Researcher: A loop phenylalanine stands out at this site on the outer membrane protein TolC of Leptospira ryugenii.

The target sequence, possibly a single domain, is: MKIDEALQIMQSSLDSLKESEVIKVSIKVTPELVLLGKGSPFDSLGFVTLMTEMEDRMSRLTGQDIFFNIMEVSNFNIDNPFLSAQAFGEYMISLV

The starting nanobody is: EVQLVESGGGLVQAGESLRLSCAASGSTSGIVMTGWYRQPPGKQREGVAAIYSGGLILYAESVKGRFAISKANAKNTVYLQMNSLRPEDTAVYYCKVGVGRRGYWGQGTQVTVSS

Predicted starting complex, target first:
Amino acid sequence: MKIDEALQIMQSSLDSLKESEVIKVSIKVTPELVLLGKGSPFDSLGFVTLMTEMEDRMSRLTGQDIFFNIMEVSNFNIDNPFLSAQAFGEYMISLV
Amino acid sequence: EVQLVESGGGLVQAGESLRLSCAASGSTSGIVMTGWYRQPPGKQREGVAAIYSGGLILYAESVKGRFAISKANAKNTVYLQMNSLRPEDTAVYYCKVGVGRRGYWGQGTQVTVSS
């Protein structure tokens, strides 16, 4: 899996959440997009739902049950939680 | 394998409270995340609250201040305290746990809030 493929999984997941009205606006995935933390366009419902949607897509692609443990993302700090799309995409690549 | 059993759902009036429980059994070493999700009638399942190892707790904006997630680690049980319930909280509520890189779901418990 390449980073562009990981970002596309994110984009497809966000498009689905917009279609089902879980999120109210269309969001374009860039490497700098903040998924969690200051500057995120999501509330926590959007983030938690996005994680589940992406896990579902990854599980279908790999044929294995996938769960994202955000505590394993490089440089994640529980005391100041922050996840960019780039950092999370690199984490997704490490699972495959 | 991990088995999850939700309980505590039911029919209540608007403004009342319910407490949901999710008991985990089986290979429960290393739970890293527990969350509650709900599926309103005719809608997609959506996240409600999650607690991660290390103490990070996330809530849907629509439930902040009304719902509280907590866990009893010695019992492998997670709770969702739901106060000031509204008709729009009506849904099947599902528990999810992450263990390592595997996710597990409960069967769901119905919550119905009438006006």

How do they meet?

Modeller: Every structure and binding outcome here is a computed prediction, not a measurement. Numbering is sequential along each chain, not by antibody convention. That phenylalanine, target Phe67, touches binder Val32 and Met33 in CDR1 and Lys96 and Arg101 in CDR3. In CDR2, Tyr52, Leu56 and Leu58 cover a largely hydrophobic patch, while the framework meets the helix bearing target Val48 and Thr52. Each mutant derives from the parent, the best design so far.

Researcher: Explain what Val32Leu, Tyr52Phe and Tyr59Phe do to binding.

Modeller: They impair predicted binding. Position 32 still touches target Phe67 and Asn69, position 52 keeps target Ile70, and CDR2 position 59 stays peripheral. These unchanged contacts don't explain the loss.

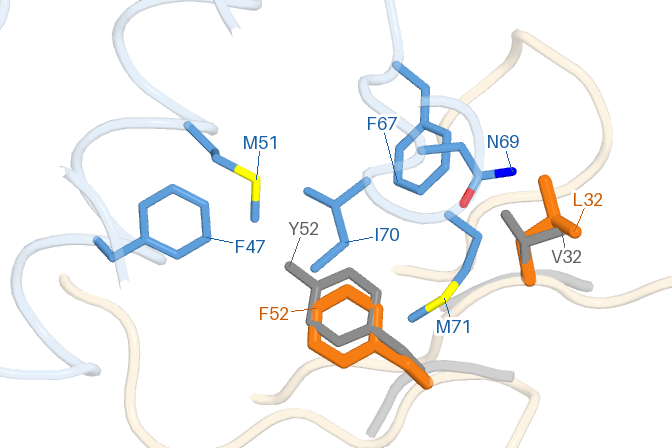
Val32Leu and Tyr52Phe near target Phe67, Asn69 and Ile70, with old side chains gray, new ones orange and target residues blue. In every panel, a dashed line is a polar contact in that particular model; the text follows the consensus of the predictions, so the two can differ.

Researcher: What do Ala50Asp, Arg101His and Gly103Tyr do?

Modeller: They greatly weaken predicted binding, leaving no reliable pose. Losing Arg101's salt bridge to target Glu72 may contribute, as may putting a charge at CDR2 position 50, beside hydrophobic target Val48.

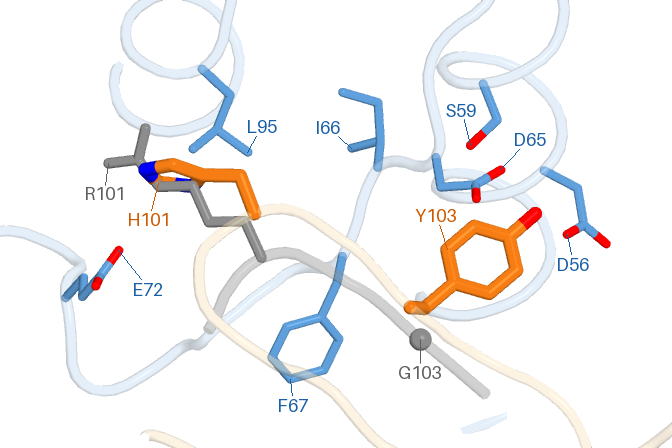
Arg101His and Gly103Tyr near target Phe67 and Glu72.

Researcher: Does the Ala50Pro, Leu56Val, Arg101Tyr mutant retain, exceed or fall short of the parent's binding?

Modeller: It is predicted to fall far short and cannot be placed confidently. In the parent, Leu56 touches target Ile78 and Pro81, and Arg101 pairs with target Glu72. Both interactions could suffer, and proline might distort the strand.

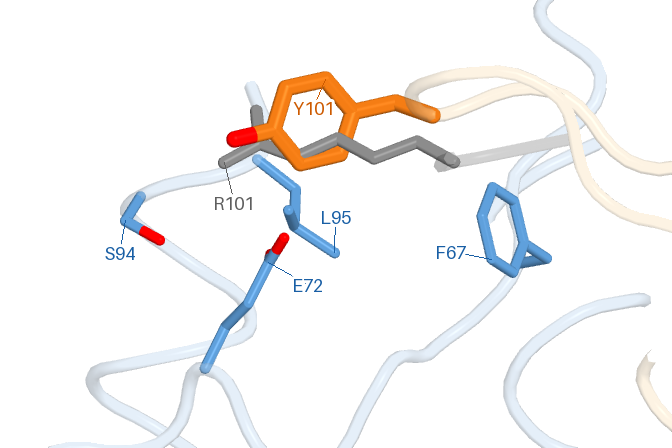
Arg101Tyr near target Phe67, Glu72 and Leu95.

Researcher: True or false: Ala50Leu with Gly98Ala costs some binding.

Modeller: True, predicted binding drops. Leu50 and CDR3's Ala98 now rest against target Val48 and Phe67 respectively, which their predecessors only grazed. But binder Tyr37 loses its hydrogen bond to target Thr52, and CDR2 loses target Leu36 and Pro81. The added bulk may displace its neighbours.

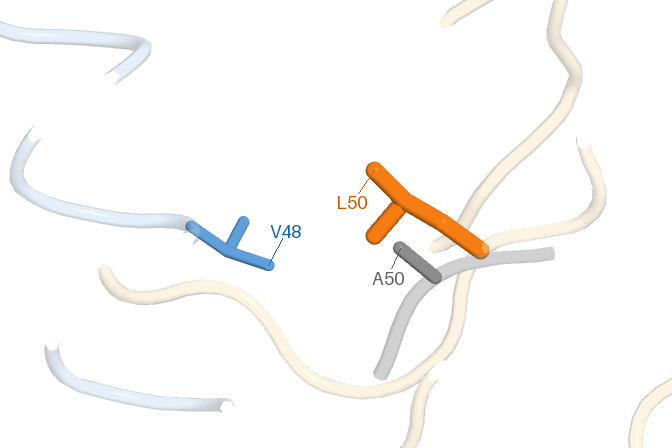
Ala50Leu beside target Val48.

Researcher: Is Met33Tyr an improvement on the parent?

Modeller: Yes, a predicted improvement, and it becomes the parent. Tyrosine lies against target Phe67 as methionine did, while binder Tyr52 and Leu56 both gain target Met71. An aromatic partner may suit the phenylalanine better and help seat CDR2.

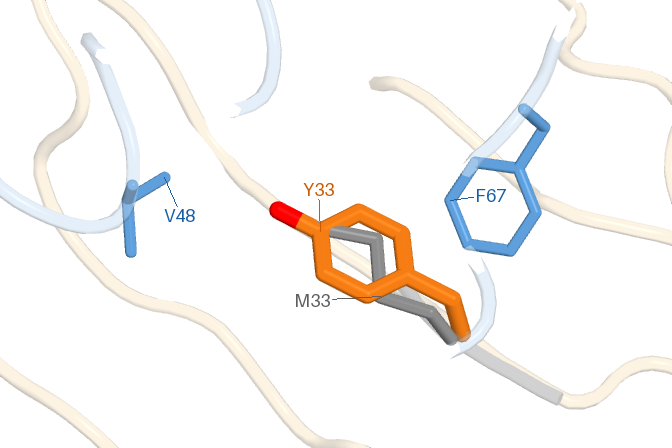
Met33Tyr near target Val48 and Phe67.

Researcher: Tighter or looser after Gly54Tyr, Leu56Gly and Arg101His?

Modeller: Much looser, as modelled. CDR2's Tyr54 reaches target Met71, Phe76, Ile78 and Pro81, but Gly56 makes no lasting contact and binder Tyr52 loses Met71. His101 hydrogen-bonds to target Glu72 and Tyr91 in place of arginine's salt bridge. The new contacts apparently cannot replace the old.

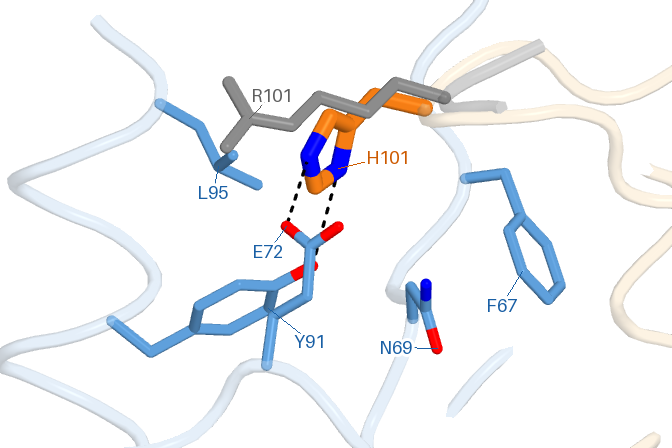
Arg101His near target Glu72, Tyr91 and Leu95.

Researcher: Explain the effect of Tyr33Met with Gly103Ser.

Modeller: The pair impairs computed binding. Both residues touch target Phe67, but binder Leu56 loses target Met71, binder Glu46 loses target Leu45, and binder Glu61 approaches the like-charged target Asp43. This fits a preference for Tyr33, though serine may share the blame.

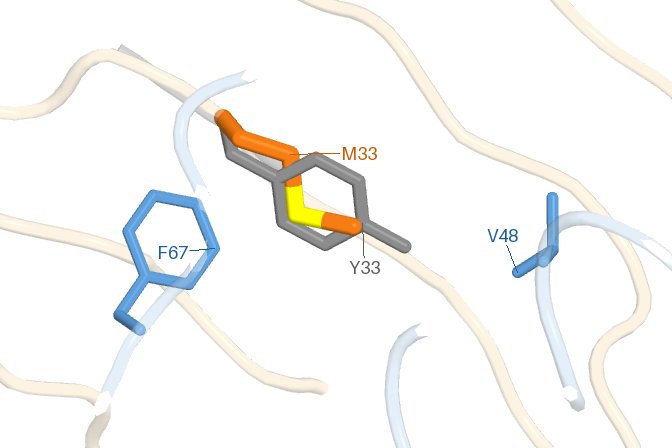
Tyr33Met near target Val48 and Phe67.

Researcher: What do Tyr33Ile, Tyr52Asn and Leu58Lys do?

Modeller: They sharply weaken predicted binding, and no dependable complex emerges. Two aromatic contacts are removed, and a charge replaces the leucine against target Phe47 and Val48, probably a poor match for that nonpolar surface.

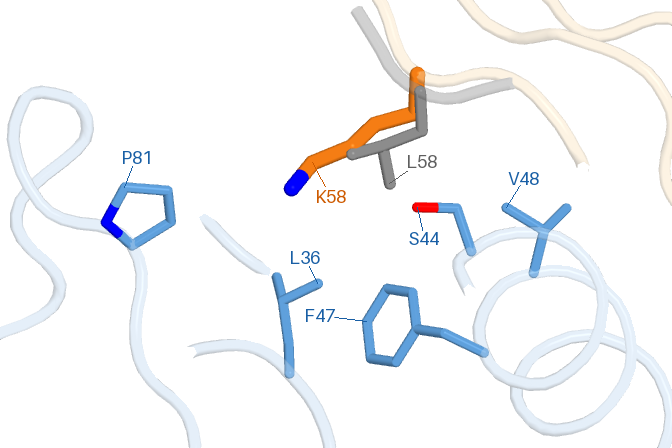
Leu58Lys, overlaid on the parent's pose, near target Phe47 and Val48.

Researcher: Does Tyr52Leu with Leu56Val match, exceed or fall short of the parent?

Modeller: It falls far short in the prediction. Tyr52 covered target Ile70 and Met71, whereas leucine only brushes Ile70. Val56 keeps target Ile78 but loses Met71 and Pro81. The smaller side chains seem unable to span the patch.

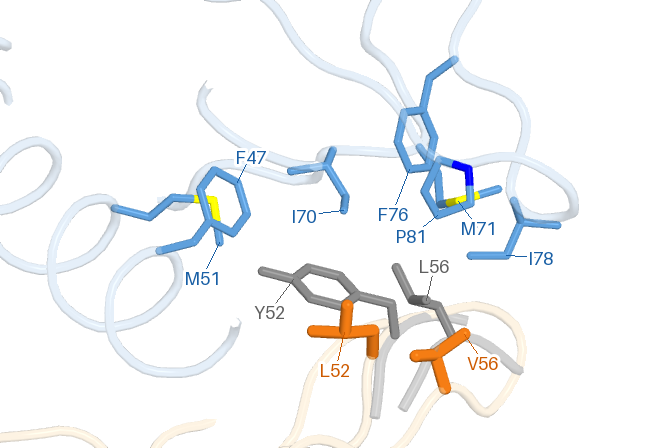
Tyr52Leu and Leu56Val near target Ile70, Met71 and Ile78.

Researcher: True or false: Leu58Pro costs binding.

Modeller: True, much predicted binding is lost. Proline keeps target Val48 but trades Phe47 for Ser44, and binder Tyr52 and Leu56 both lose target Met71. Its constrained backbone may unsettle CDR2.

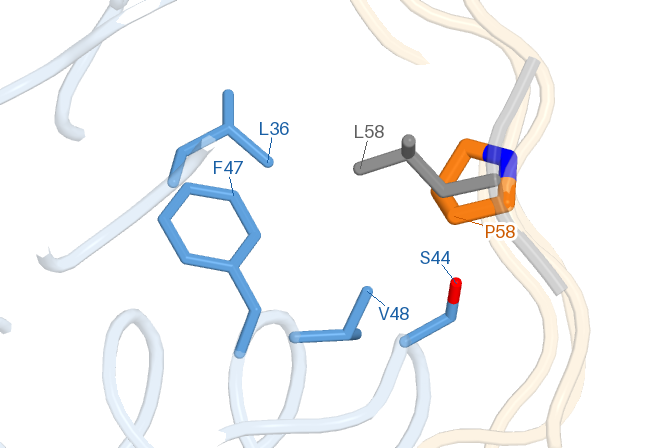
Leu58Pro near target Ser44, Phe47 and Val48.

Researcher: Does Val32Thr improve on the parent?

Modeller: No, it is a predicted step backward. Valine sits against target Asn69, which the similarly sized but polar threonine hardly reaches. CDR2 also loses target Met71, so valine may help position the neighbouring loop.

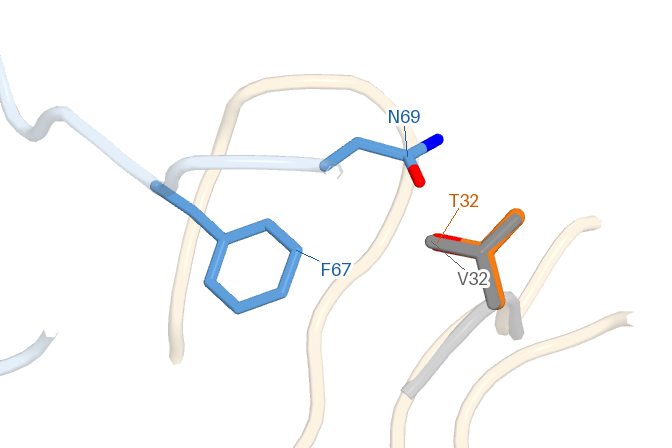
Val32Thr near target Phe67 and Asn69.

Researcher: Tighter or looser after Ala50Asn and Leu58Tyr?

Modeller: Far looser, by prediction. Position 50 still only skims target Val48, while position 58 leaves target Phe47 and Val48 for Leu36. That lost packing plausibly outweighs a new backbone hydrogen bond between binder Gly103 and target Asp65.

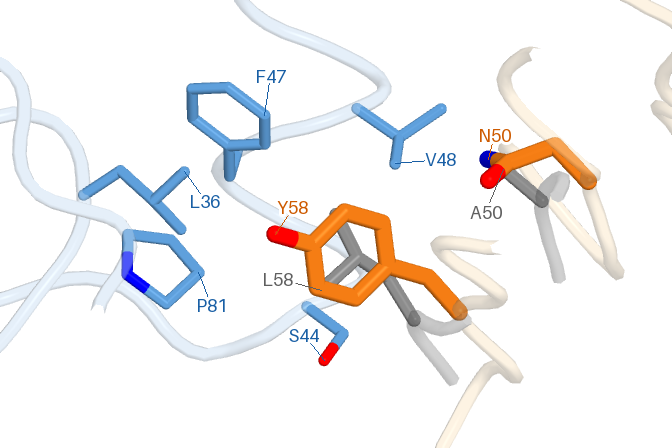
Ala50Asn and Leu58Tyr near target Leu36, Phe47 and Val48.

Researcher: Explain what Leu58Phe, Lys96Tyr and Gly103Asp do.

Modeller: They severely impair predicted binding, with no trustworthy pose. Lys96's salt bridge to target Glu55 is removed, aspartate adds negative charge near an acidic surface, and phenylalanine may crowd position 58. Their effects cannot be separated.

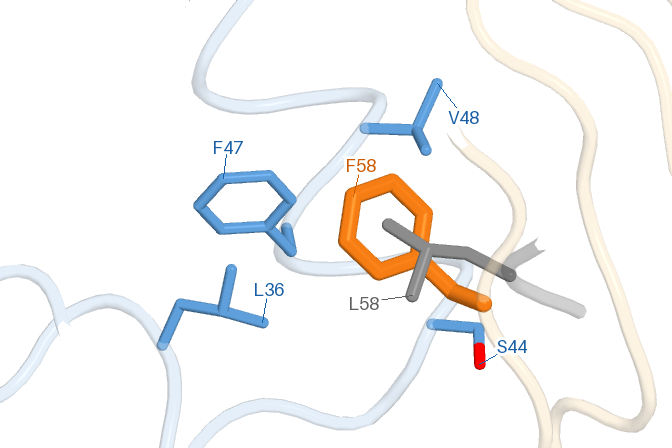
Leu58Phe near target Phe47 and Val48.

Researcher: What does Val32Thr with Gly98Ser do?

Modeller: It greatly weakens modelled binding. Contact with target Asn69 and Met71 fades again, and binder Arg101 now loses its backbone hydrogen bond to target Phe67, which Ser98 merely grazes. The loss exceeds that of Val32Thr alone, suggesting that glycine helps CDR3 hold its shape.

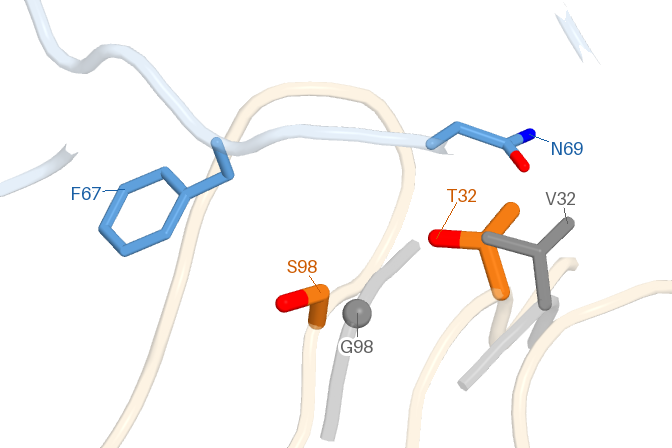
Val32Thr and Gly98Ser near target Phe67 and Asn69.

Researcher: Does Ala50Phe with Gly103Val retain, exceed or fall short of the parent's binding?

Modeller: It is expected to fall far short, with no convincing placement. The small original residues lie just at the edge of target Val48 and Phe67, so a ring at position 50 may simply lack room.

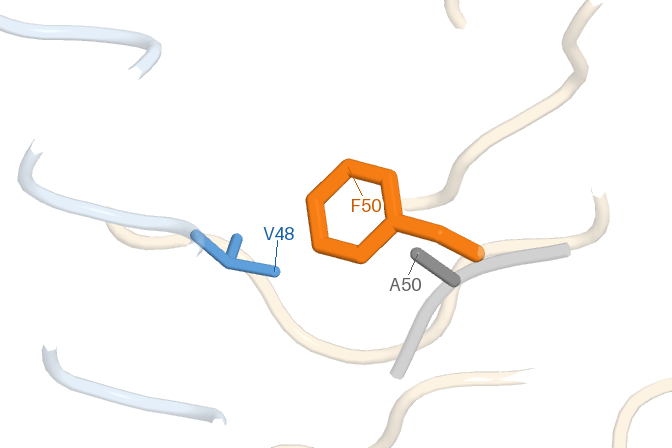
Ala50Phe beside target Val48.

Researcher: True or false: Leu58Ile costs binding.

Modeller: True, and the predicted loss is large. Isoleucine keeps target Phe47 and Val48 and adds Ser44, so the contacts don't account for it. Branching nearer the backbone may fit less well.

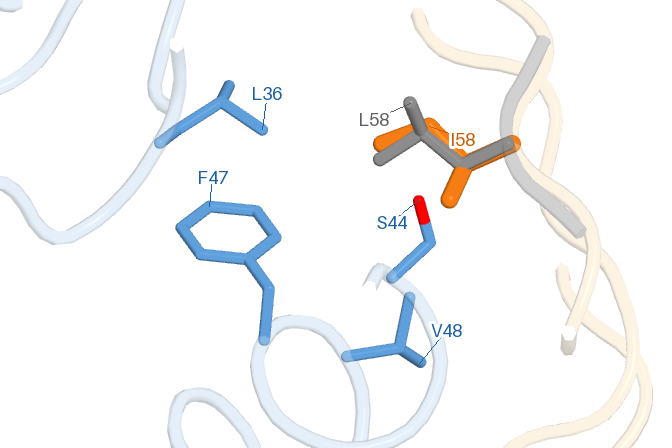
Leu58Ile near target Ser44, Phe47 and Val48.

Researcher: Is Tyr59Arg with Gly103Arg an improvement?

Modeller: Yes, predicted binding improves, and both mutations pass into the parent. Where glycine scarcely met target Phe67, Arg103 lies against it and forms salt bridges with target Glu55 and Asp56. Arg59 remains peripheral, so charge pairing at 103 is the likelier cause, though it isn't isolated.

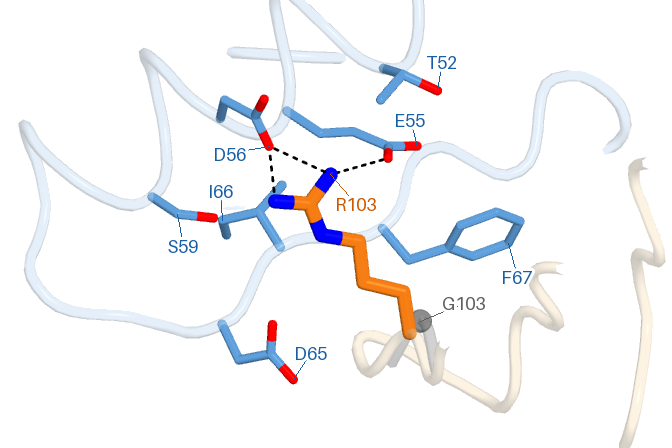
Gly103Arg near target Glu55, Asp56 and Phe67.

Researcher: Tighter or looser after Arg101Pro?

Modeller: Neither, really, in the prediction, so the parent keeps arginine. Proline gives up the contacts with target Leu95 but preserves the backbone hydrogen bond to target Phe67. In this parent, the backbone may matter more than the side chain.

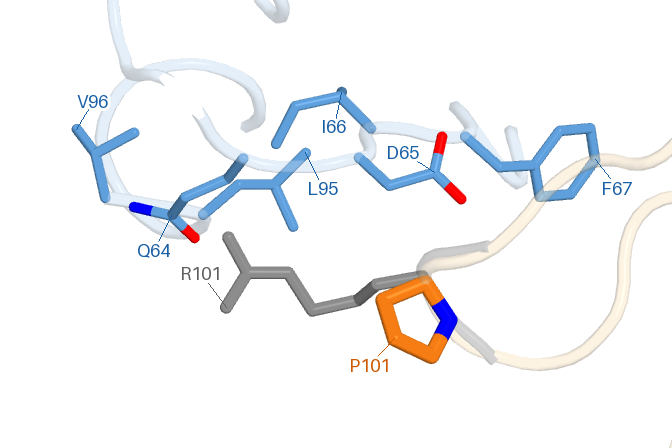
Arg101Pro near target Phe67 and Leu95.

Researcher: Explain what Gly55Val, Leu56Phe and Arg59Tyr do.

Modeller: They enhance predicted binding, and all are kept. Phe56 retains target Phe76 and Ile78 and exchanges Met71 for Leu36, Ile70 and Pro81, suggesting that the ring fills this hydrophobic patch better. Val55 and the restored Tyr59 make only glancing contact. Binder Arg101 also gains a backbone hydrogen bond to target Ile66, and binder Arg102 a salt bridge to target Asp65, so no single mutation can take the credit.

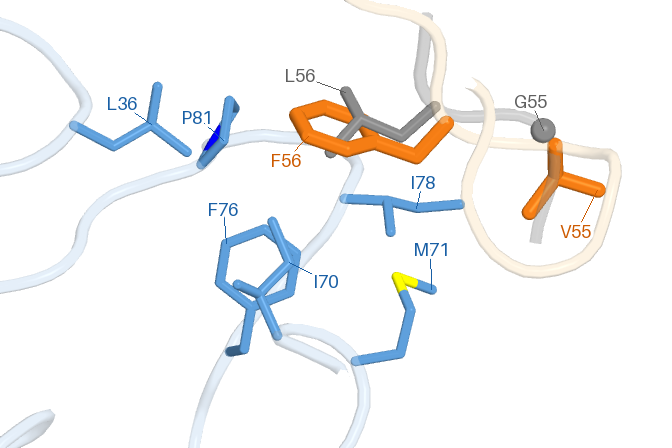
Gly55Val and Leu56Phe near target Ile70, Phe76, Ile78 and Pro81.

Researcher: Which design is best overall?

Modeller: That mutant, which differs from the start by Met33Tyr, Gly55Val, Leu56Phe and Gly103Arg. Its predicted binding is far better, and its interface is confidently modelled.

Its sequence is: EVQLVESGGGLVQAGESLRLSCAASGSTSGIVYTGWYRQPPGKQREGVAAIYSGVFILYAESVKGRFAISKANAKNTVYLQMNSLRPEDTAVYYCKVGVGRRRYWGQGTQVTVSS

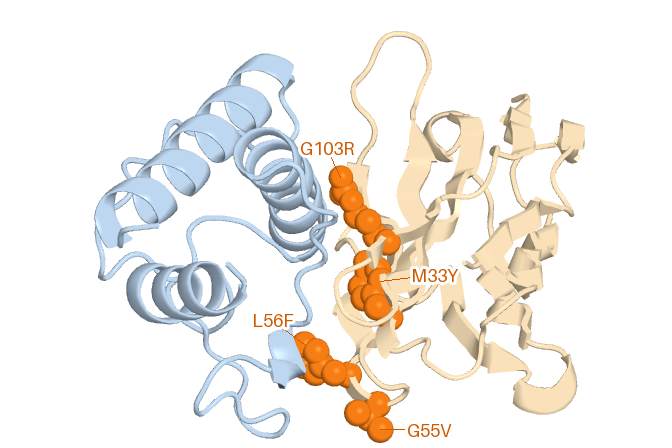
The final complex, target pale blue and binder pale orange, with side chains that differ from the start as orange spheres.

Researcher: What does this target want from a binder?

Modeller: The predictions favor an aromatic residue at binder position 33 against target Phe67, valine at 32, and backbone pairing through 101. In CDR2 they favor Tyr52 and a large hydrophobic residue at 56 over target Ile70 and Ile78, with leucine specifically at 58 against target Phe47 and Val48. Positive side chains at 96, 102 and 103 complement target Glu55, Asp56 and Asp65. Framework Tyr37, Gln44 and Trp105 also contact the target, though no mutant tests them.

They disfavor shrinking 52 or 56, replacing Leu58, and making 32 polar. Every mutant that enlarges Ala50 or Gly98 also fares worse, always alongside other mutations, so keeping those two small is the cautious reading.